Designing a minibinder for an Acidobacteriota PDZ domain-containing protein

The target is a PDZ domain-containing protein from an Acidobacteriota bacterium. Its site spans two helical stretches and nearby loops, mixing nonpolar surface with several basic residues.

Target sequence: MPRRNAASRRIGLPGITELRAGEEVIRVNNSRIPHRKILAALEAGWKNEQPGGLVEIYRTRVMPVKTRTIQLLGHKSSPRIVNTLLGYEVQAAYKRVHCPDIVTARYLKLFTEIGCRSIRIPYDPTVTAGLLPAMEASVERVRSGVARLFPENRAVRTYVLRRIYRCLRDQLRKLQPAPPAAPAAEDEP

Starting 66-residue minibinder: EEEEEEEGESKEERERREALQLMESAGILAMIFGSISGFKTFLKAFDFSPENEKLVLEAFLEAKAQ

Folding the sequences together gives this model.
Amino acid sequence: MPRRNAASRRIGLPGITELRAGEEVIRVNNSRIPHRKILAALEAGWKNEQPGGLVEIYRTRVMPVKTRTIQLLGHKSSPRIVNTLLGYEVQAAYKRVHCPDIVTARYLKLFTEIGCRSIRIPYDPTVTAGLLPAMEASVERVRSGVARLFPENRAVRTYVLRRIYRCLRDQLRKLQPAPPAAPAAEDEP
Amino acid sequence: EEEEEEEGESKEERERREALQLMESAGILAMIFGSISGFKTFLKAFDFSPENEKLVLEAFLEAKAQ
Repeated sequence: MPRRNAASRRIGLPGITELRAGEEVIRVNNSRIPHRKILAALEAGWKNEQPGGLVEIYRTRVMPVKTRTIQLLGHKSSPRIVNTLLGYEVQAAYKRVHCPDIVTARYLKLFTEIGCRSIRIPYDPTVTAGLLPAMEASVERVRSGVARLFPENRAVRTYVLRRIYRCLRDQLRKLQPAPPAAPAAEDEP
Repeated sequence: EEEEEEEGESKEERERREALQLMESAGILAMIFGSISGFKTFLKAFDFSPENEKLVLEAFLEAKAQ
């Protein structure tokens, strides 16, 4: 039985009542799945999930090469890159990190958006530049997917995206050895 | 708060509506979930019949293959 919903030519089929042949009532209404139900389901499915593939790229292409650790701003707001006289800055809220080149800035912006407190970056900028498109695309796919899944509620989109970013942070942290207690433990209450 | 129209919607109708919505969003869900294992756990919250679960999983797998 071909149940691919052959009426897909029309997005948002009229109410299910048009399928009321005899006693069968199949109602397709404009009601969305309750947001609380979707959020609970998302949290359950993400326990050991790696959304978007970013973690796999980091694990297989970044961790095996020579890297250095960079301290990041933490997740306070959407990061942005600002061109400066000395290069670039990644800014988030009231904090900033200077970067000598755009490749480094893009890399740091990506992981700052996710909210990592530190991350390893390849010493070789050509390696970083080669990986960036795929890394950025993986995060953009997640962001776009959340926006399309909750088109009518910006607060829910923000909340869901923050939860996904938490999963990403936790998985990335598991790939890194426990950082030594650096004297620059900033922003500690 | 948001009135869920339960009086006008049977459990089967709700289940079907939710399955169709997830199938329409399969491409998005494939972007969000990296594996079918996580997605199957996601689907458990919906308590779908085996028929509806299969349809949603098939849509997810198709989207994942792209």

Every structure and outcome here comes from computer prediction, and none has been checked by experiment. Each candidate mutates the best design so far. Mutated residues always belong to the binder, and their contact partners to the target.

1. What happens with p.Glu13Pro, p.Phe42Gln and p.Phe46Ala? Glu13 has no steady contact, while Phe42 rests on target Ala41 and Leu42, and Phe46 on Ile33 and Lys37. Predicted binding is reduced, and no reliable pose emerges. Losing both rings probably removes nonpolar packing, and proline may disturb the binder's first helix.

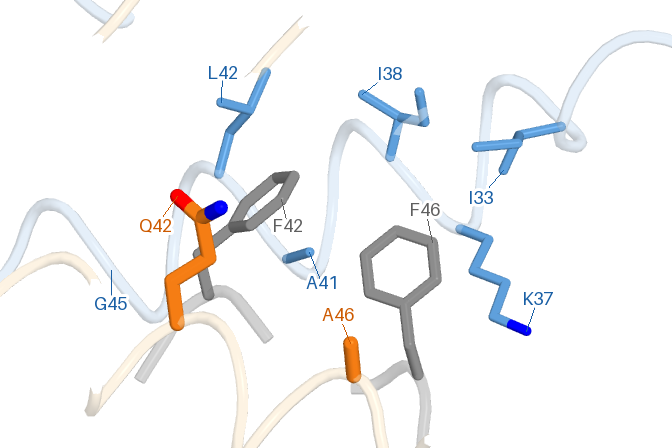
Mutations p.Phe42Gln and p.Phe46Ala are overlaid on the earlier pose, with old side chains gray, new ones orange and target residues, including Ile33, Lys37, Ala41 and Leu42, blue. The close-ups each come from a single predicted structure, whose polar contacts are dashed; some don't hold up in repeat predictions, and the text doesn't count them.

2. How do p.Glu18Val, p.Ile32Thr and p.Phe33Tyr fare? Glu18 touches target Ile33 and forms a salt bridge with Lys37; Ile32 meets Trp46 and Val146; Phe33 covers Leu42, Gly45 and Trp46. This candidate is a poorer predicted binder, with uncertain placement. The added hydroxyls may suit this nonpolar patch badly.

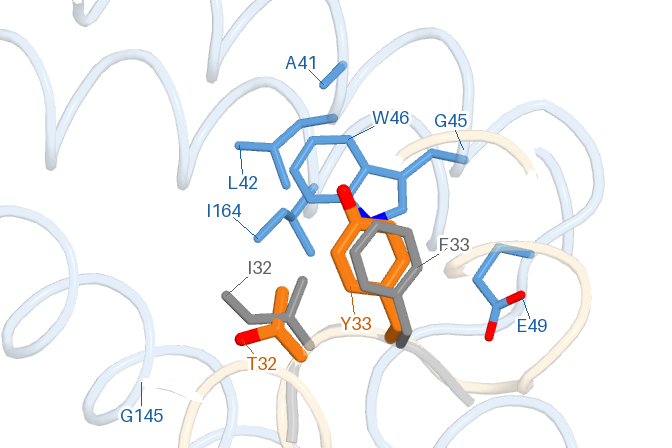
Mutations p.Ile32Thr and p.Phe33Tyr are overlaid on the earlier pose near target Leu42 and Trp46.

3. What do p.Gly8Lys and p.Arg16Gly do? Neither original residue steadily touches the target. Predicted affinity is lower, and the pose is unresolved. Contacts do not explain this, though glycine may destabilize the first helix.

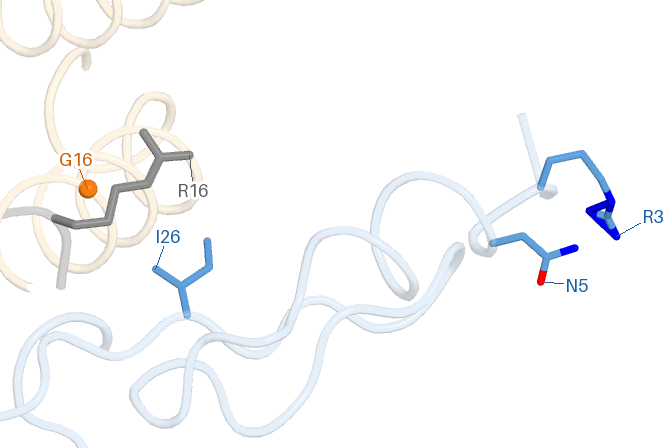
Mutation p.Arg16Gly appears with target Arg3, Asn5 and Ile26.

4. What follows from p.Leu29Ile and p.Phe33Trp? Leu29 grazes target Leu149, and Phe33 lies against Leu42, Gly45 and Trp46. The candidate is predicted to bind more weakly. It cannot be placed reliably, perhaps because tryptophan is too bulky here.

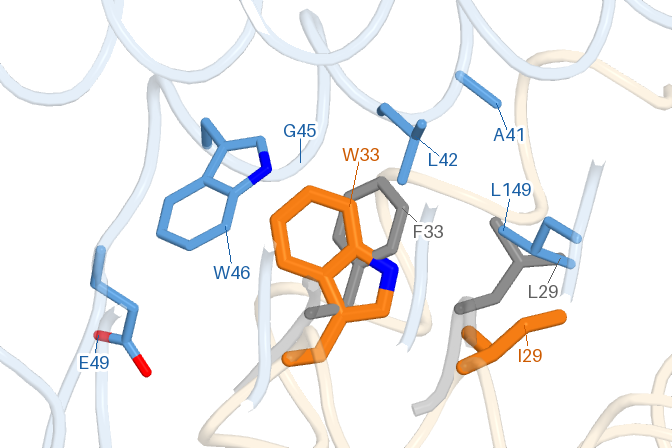
Mutations p.Phe33Trp and p.Leu29Ile appear with target Leu42, Trp46 and Leu149.

5. What about p.Ser35Asp and p.Phe46Lys? Ser35 hydrogen-bonds to target Glu49, and Phe46 leans on Ile33 and Lys37. Predicted binding is reduced, with no dependable pose. Each mutation could bring like charges together: aspartate near target Glu49, lysine near target Lys37.

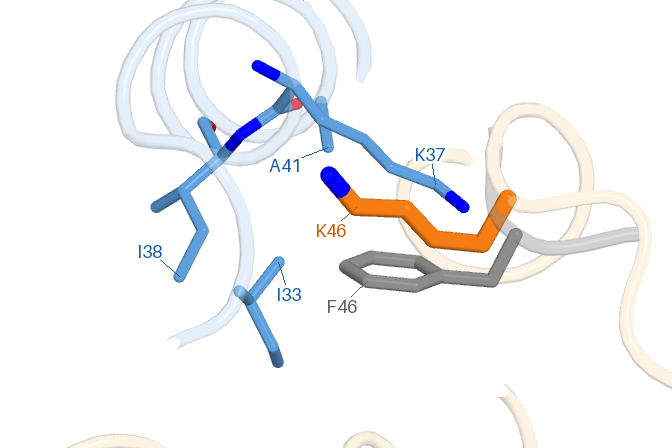
Mutation p.Phe46Lys is overlaid on the earlier pose near target Ile33 and Lys37.

6. How does the design respond to p.Glu18Arg and p.Met31Asp? Glu18 contacts target Ile33 and pairs with Lys37, while Met31 rests on Arg141. Predicted affinity is higher, and both mutations carry forward. Asp31 keeps the Arg141 contact and adds a salt bridge to Arg148, while Arg18 only brushes Pro14. The pose shifts, moving binder Gln21 and Leu22 from target Ile33 to Pro14. The new charge pair plausibly helps, but neither mutation is tested alone.

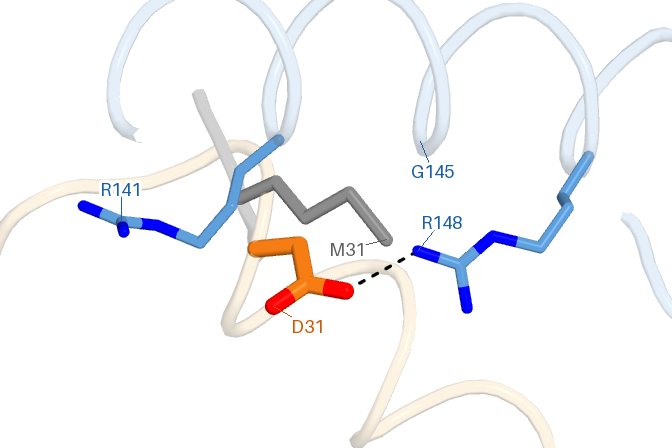
Mutation p.Met31Asp appears with target Arg141, Gly145 and Arg148.

7. What comes of p.Glu5Gln, p.Ile28Gln and p.Phe33Met? Glu5 has no steady partner; Ile28 sits against target Gly145, Arg148 and Leu149; Phe33 meets Leu42, Gly45 and Trp46. Predicted binding is greatly reduced, leaving the pose uncertain. Polar glutamine and flexible methionine may be poor substitutes for firmly shaped nonpolar side chains.

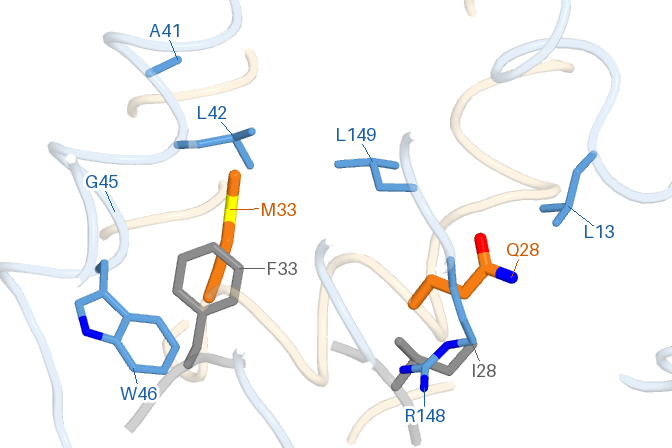
Mutations p.Ile28Gln and p.Phe33Met appear with target Leu42, Trp46, Arg148 and Leu149.

8. What is the effect of p.Glu13Gln, p.Arg16Leu and p.Gly34Pro? Glu13 and Arg16 lack steady contacts, and Gly34 skims target Gln50 and Pro51. This candidate is predicted to bind much more tightly and becomes the best design so far. Gln13 and Leu16 gain no partners, but Pro34 nestles against Trp46, Glu49 and Gly52. In the shifted pose, binder Ser37 reaches target Gln50 and binder Arg18 approaches the like-charged target Lys37. Proline may both fill space and stiffen the binder's loop, although the other mutations could contribute.

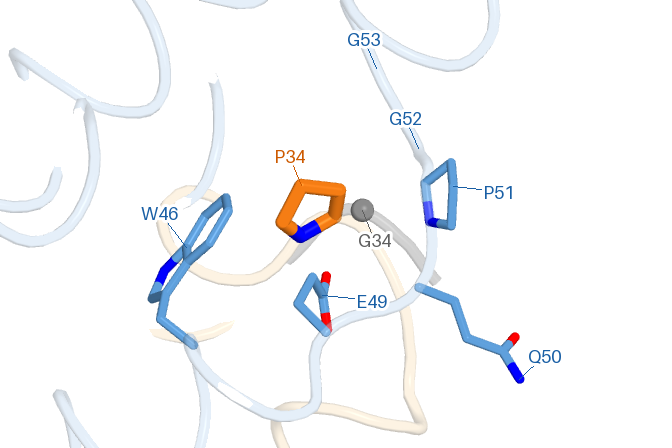
Mutation p.Gly34Pro appears with target Trp46, Glu49 and Gly52.

9. How do p.Glu2Asp, p.Glu24Gln and p.Ile28Asn compare? Glu2 and Glu24 lightly touch target Pro34 and Thr17, respectively, and Ile28 covers Gly145, Arg148 and Leu149. Predicted affinity is far lower. Asp2 forms a salt bridge with Arg36, Gln24 grazes Val25 and Val28, and Asn28 hydrogen-bonds to Arg148 but loses Leu149. The new polar contacts apparently cannot replace nonpolar packing.

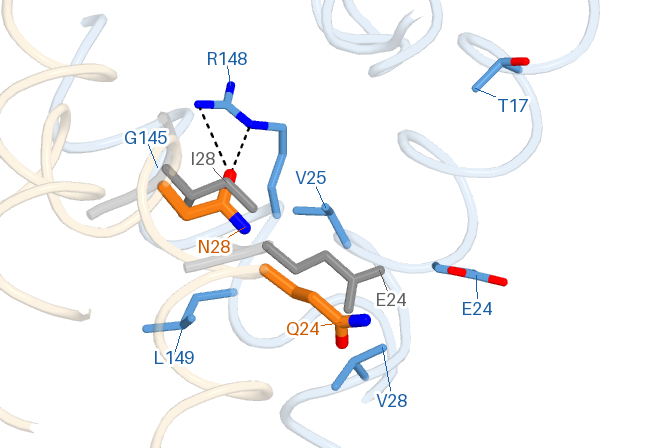
Mutations p.Ile28Asn and p.Glu24Gln appear with target Val25, Val28, Arg148 and Leu149.

10. What happens with p.Ile28Phe and p.Phe42Val? Ile28 contacts target Gly145, Arg148 and Leu149, and Phe42 contacts Ala41 and Leu42. The result is a much poorer predicted binder without a trustworthy pose. Both positions stay nonpolar, so size may matter: too much bulk at 28, too little at 42, or both.

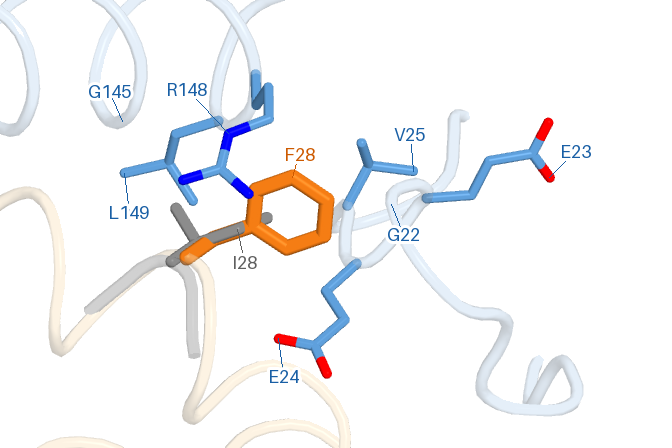
Mutation p.Ile28Phe is overlaid on the earlier pose near target Gly145, Arg148 and Leu149.

11. What do p.Ile28Val and p.Pro34His do? Ile28 lies on target Gly145, Arg148 and Leu149, and Pro34 on Trp46, Glu49 and Gly52. Predicted binding is sharply reduced. The pose shifts, and Val28 keeps the same partners, whereas His34 makes only a backbone hydrogen bond to Glu49. Lost proline packing seems the likelier cause, though the smaller valine may add to it.

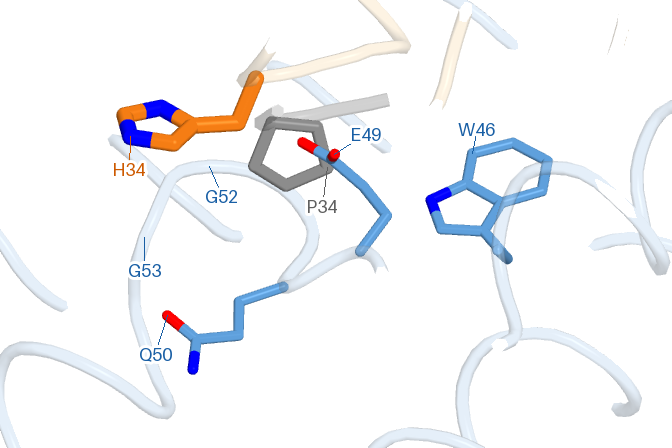
Mutation p.Pro34His appears with target Trp46, Glu49 and Gly52.

12. What about p.Glu1Ile and p.Thr41Ile? Glu1 brushes target Pro34 and Arg36, while Thr41 touches Ala44, Gly45 and Asn48, hydrogen-bonding to the last. The candidate is predicted to bind far more weakly, and its placement is unclear. Isoleucine lacks threonine's hydroxyl and may crowd this close approach to the target helix.

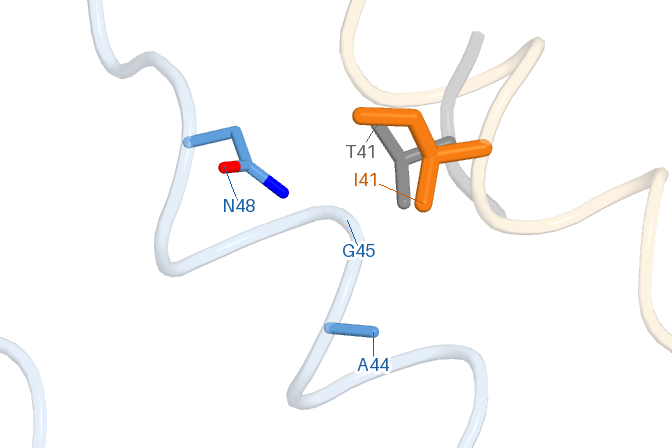
Mutation p.Thr41Ile appears with target Ala44, Gly45 and Asn48.

13. How do p.Ala26Gln and p.Phe42Leu fare? Ala26 has no steady contact, and Phe42 rests on target Ala41 and Leu42. Predicted affinity is much lower, with no reliable pose. Leucine may not reproduce the ring's broad surface, or glutamine may disturb the binder's own fold.

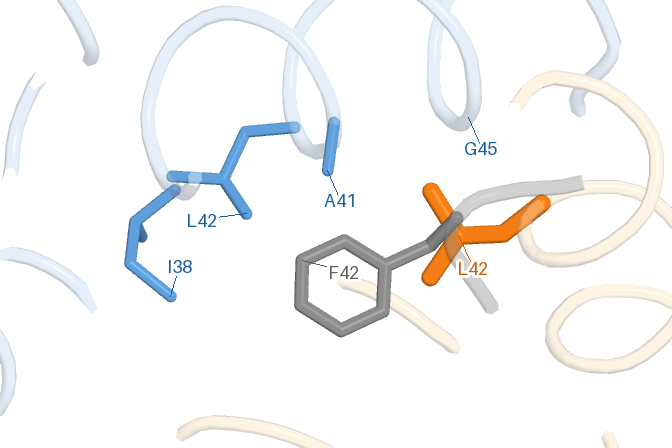
Mutation p.Phe42Leu is overlaid on the earlier pose near target Ala41 and Leu42.

14. What follows from p.Ile28Ser and p.Phe42Ala? Ile28 meets target Gly145, Arg148 and Leu149, and Phe42 meets Ala41 and Leu42. This is a far poorer predicted binder. Ser28 retains its neighbors, but Ala42 loses Leu42, and the shifted pose breaks binder Ser35's hydrogen bonds to target Glu49. Both smaller side chains probably bury less nonpolar surface.

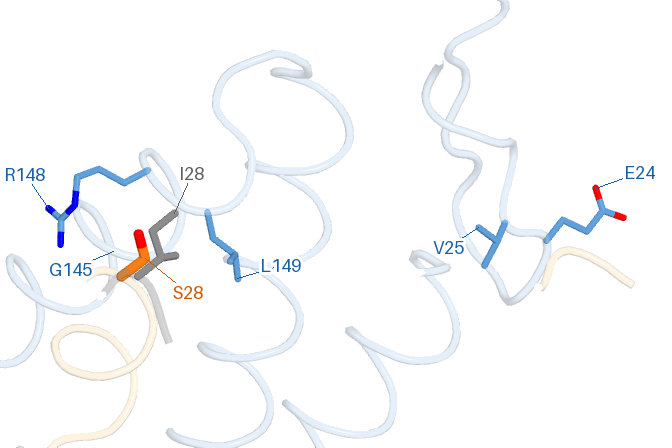
Mutation p.Ile28Ser appears with target Gly145, Arg148 and Leu149.

15. What comes of p.Glu24Gln and p.Ser35Gly? Glu24 grazes target Thr17, and Ser35 hydrogen-bonds to Glu49. Predicted binding is improved, and both mutations are kept. Gln24 has no steady partner and Gly35 only skims Pro51, while binder Pro34 trades target Glu49 for Gln50 and Gly53. Glycine may let the loop settle more closely, though its effect cannot be separated from removing the charge at 24.

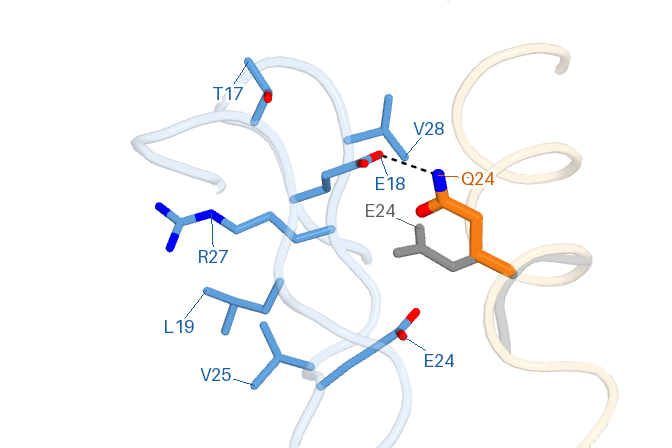
Mutation p.Glu24Gln appears with target Thr17, Val25 and Val28.

16. What is the effect of p.Gln24Arg, p.Ser25Asn and p.Phe46Asp? Gln24 lacks a steady contact, Ser25 brushes target Leu149, and Phe46 lies across Ile33, Lys37 and Ala41. Predicted binding is greatly reduced, and the pose is unresolved. Aspartate probably cannot replace the ring's packing, even with target Lys37 nearby, but the other mutations may share responsibility.

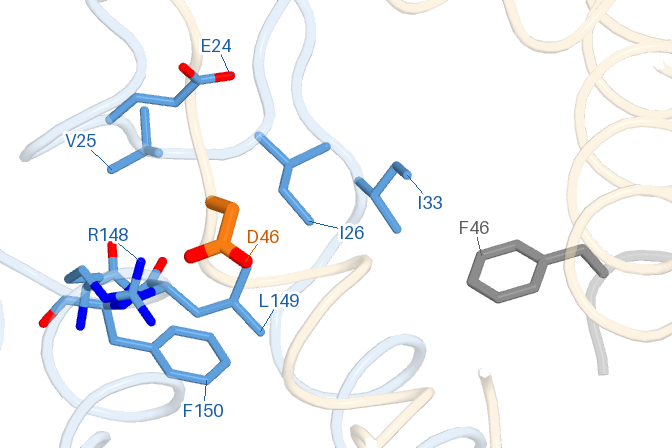
Mutation p.Phe46Asp is overlaid on the earlier pose, with target Ile33, Arg148 and Leu149 drawn.

Candidate 15 is the best design overall, with a confidently modelled interface and far higher predicted affinity than the start. It carries p.Glu13Gln, p.Arg16Leu, p.Glu18Arg, p.Glu24Gln, p.Met31Asp, p.Gly34Pro and p.Ser35Gly.

Final sequence: EEEEEEEGESKEQRELRRALQLMQSAGILADIFPGISGFKTFLKAFDFSPENEKLVLEAFLEAKAQ

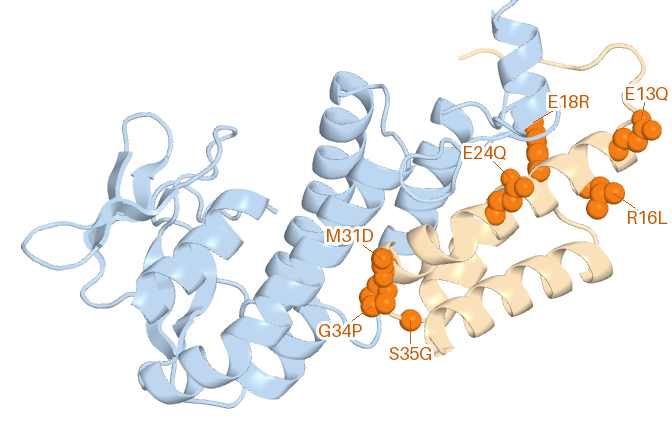
The final complex shows the target in pale blue and the binder in pale orange, with side chains that differ from the start as orange spheres.

For this target, the predictions favor a closely fitted nonpolar core. Binder Ile28 and Ile32 cover the target helix around Gly145, while binder Phe33, Phe42 and Phe46 cover the target surface from Ile33 to Trp46. Around that core, they favor an acidic residue at binder position 31 facing target Arg148, proline at 34 against target Trp46 and the following loop, glycine at 35, and a small polar threonine at 41.

The predictions argue against resizing Ile28 or making it polar, replacing those phenylalanines even with similar residues, putting charge at 46, or giving up packing for extra hydrogen bonds. Because every candidate combines mutations, each preference at a single position remains an inference.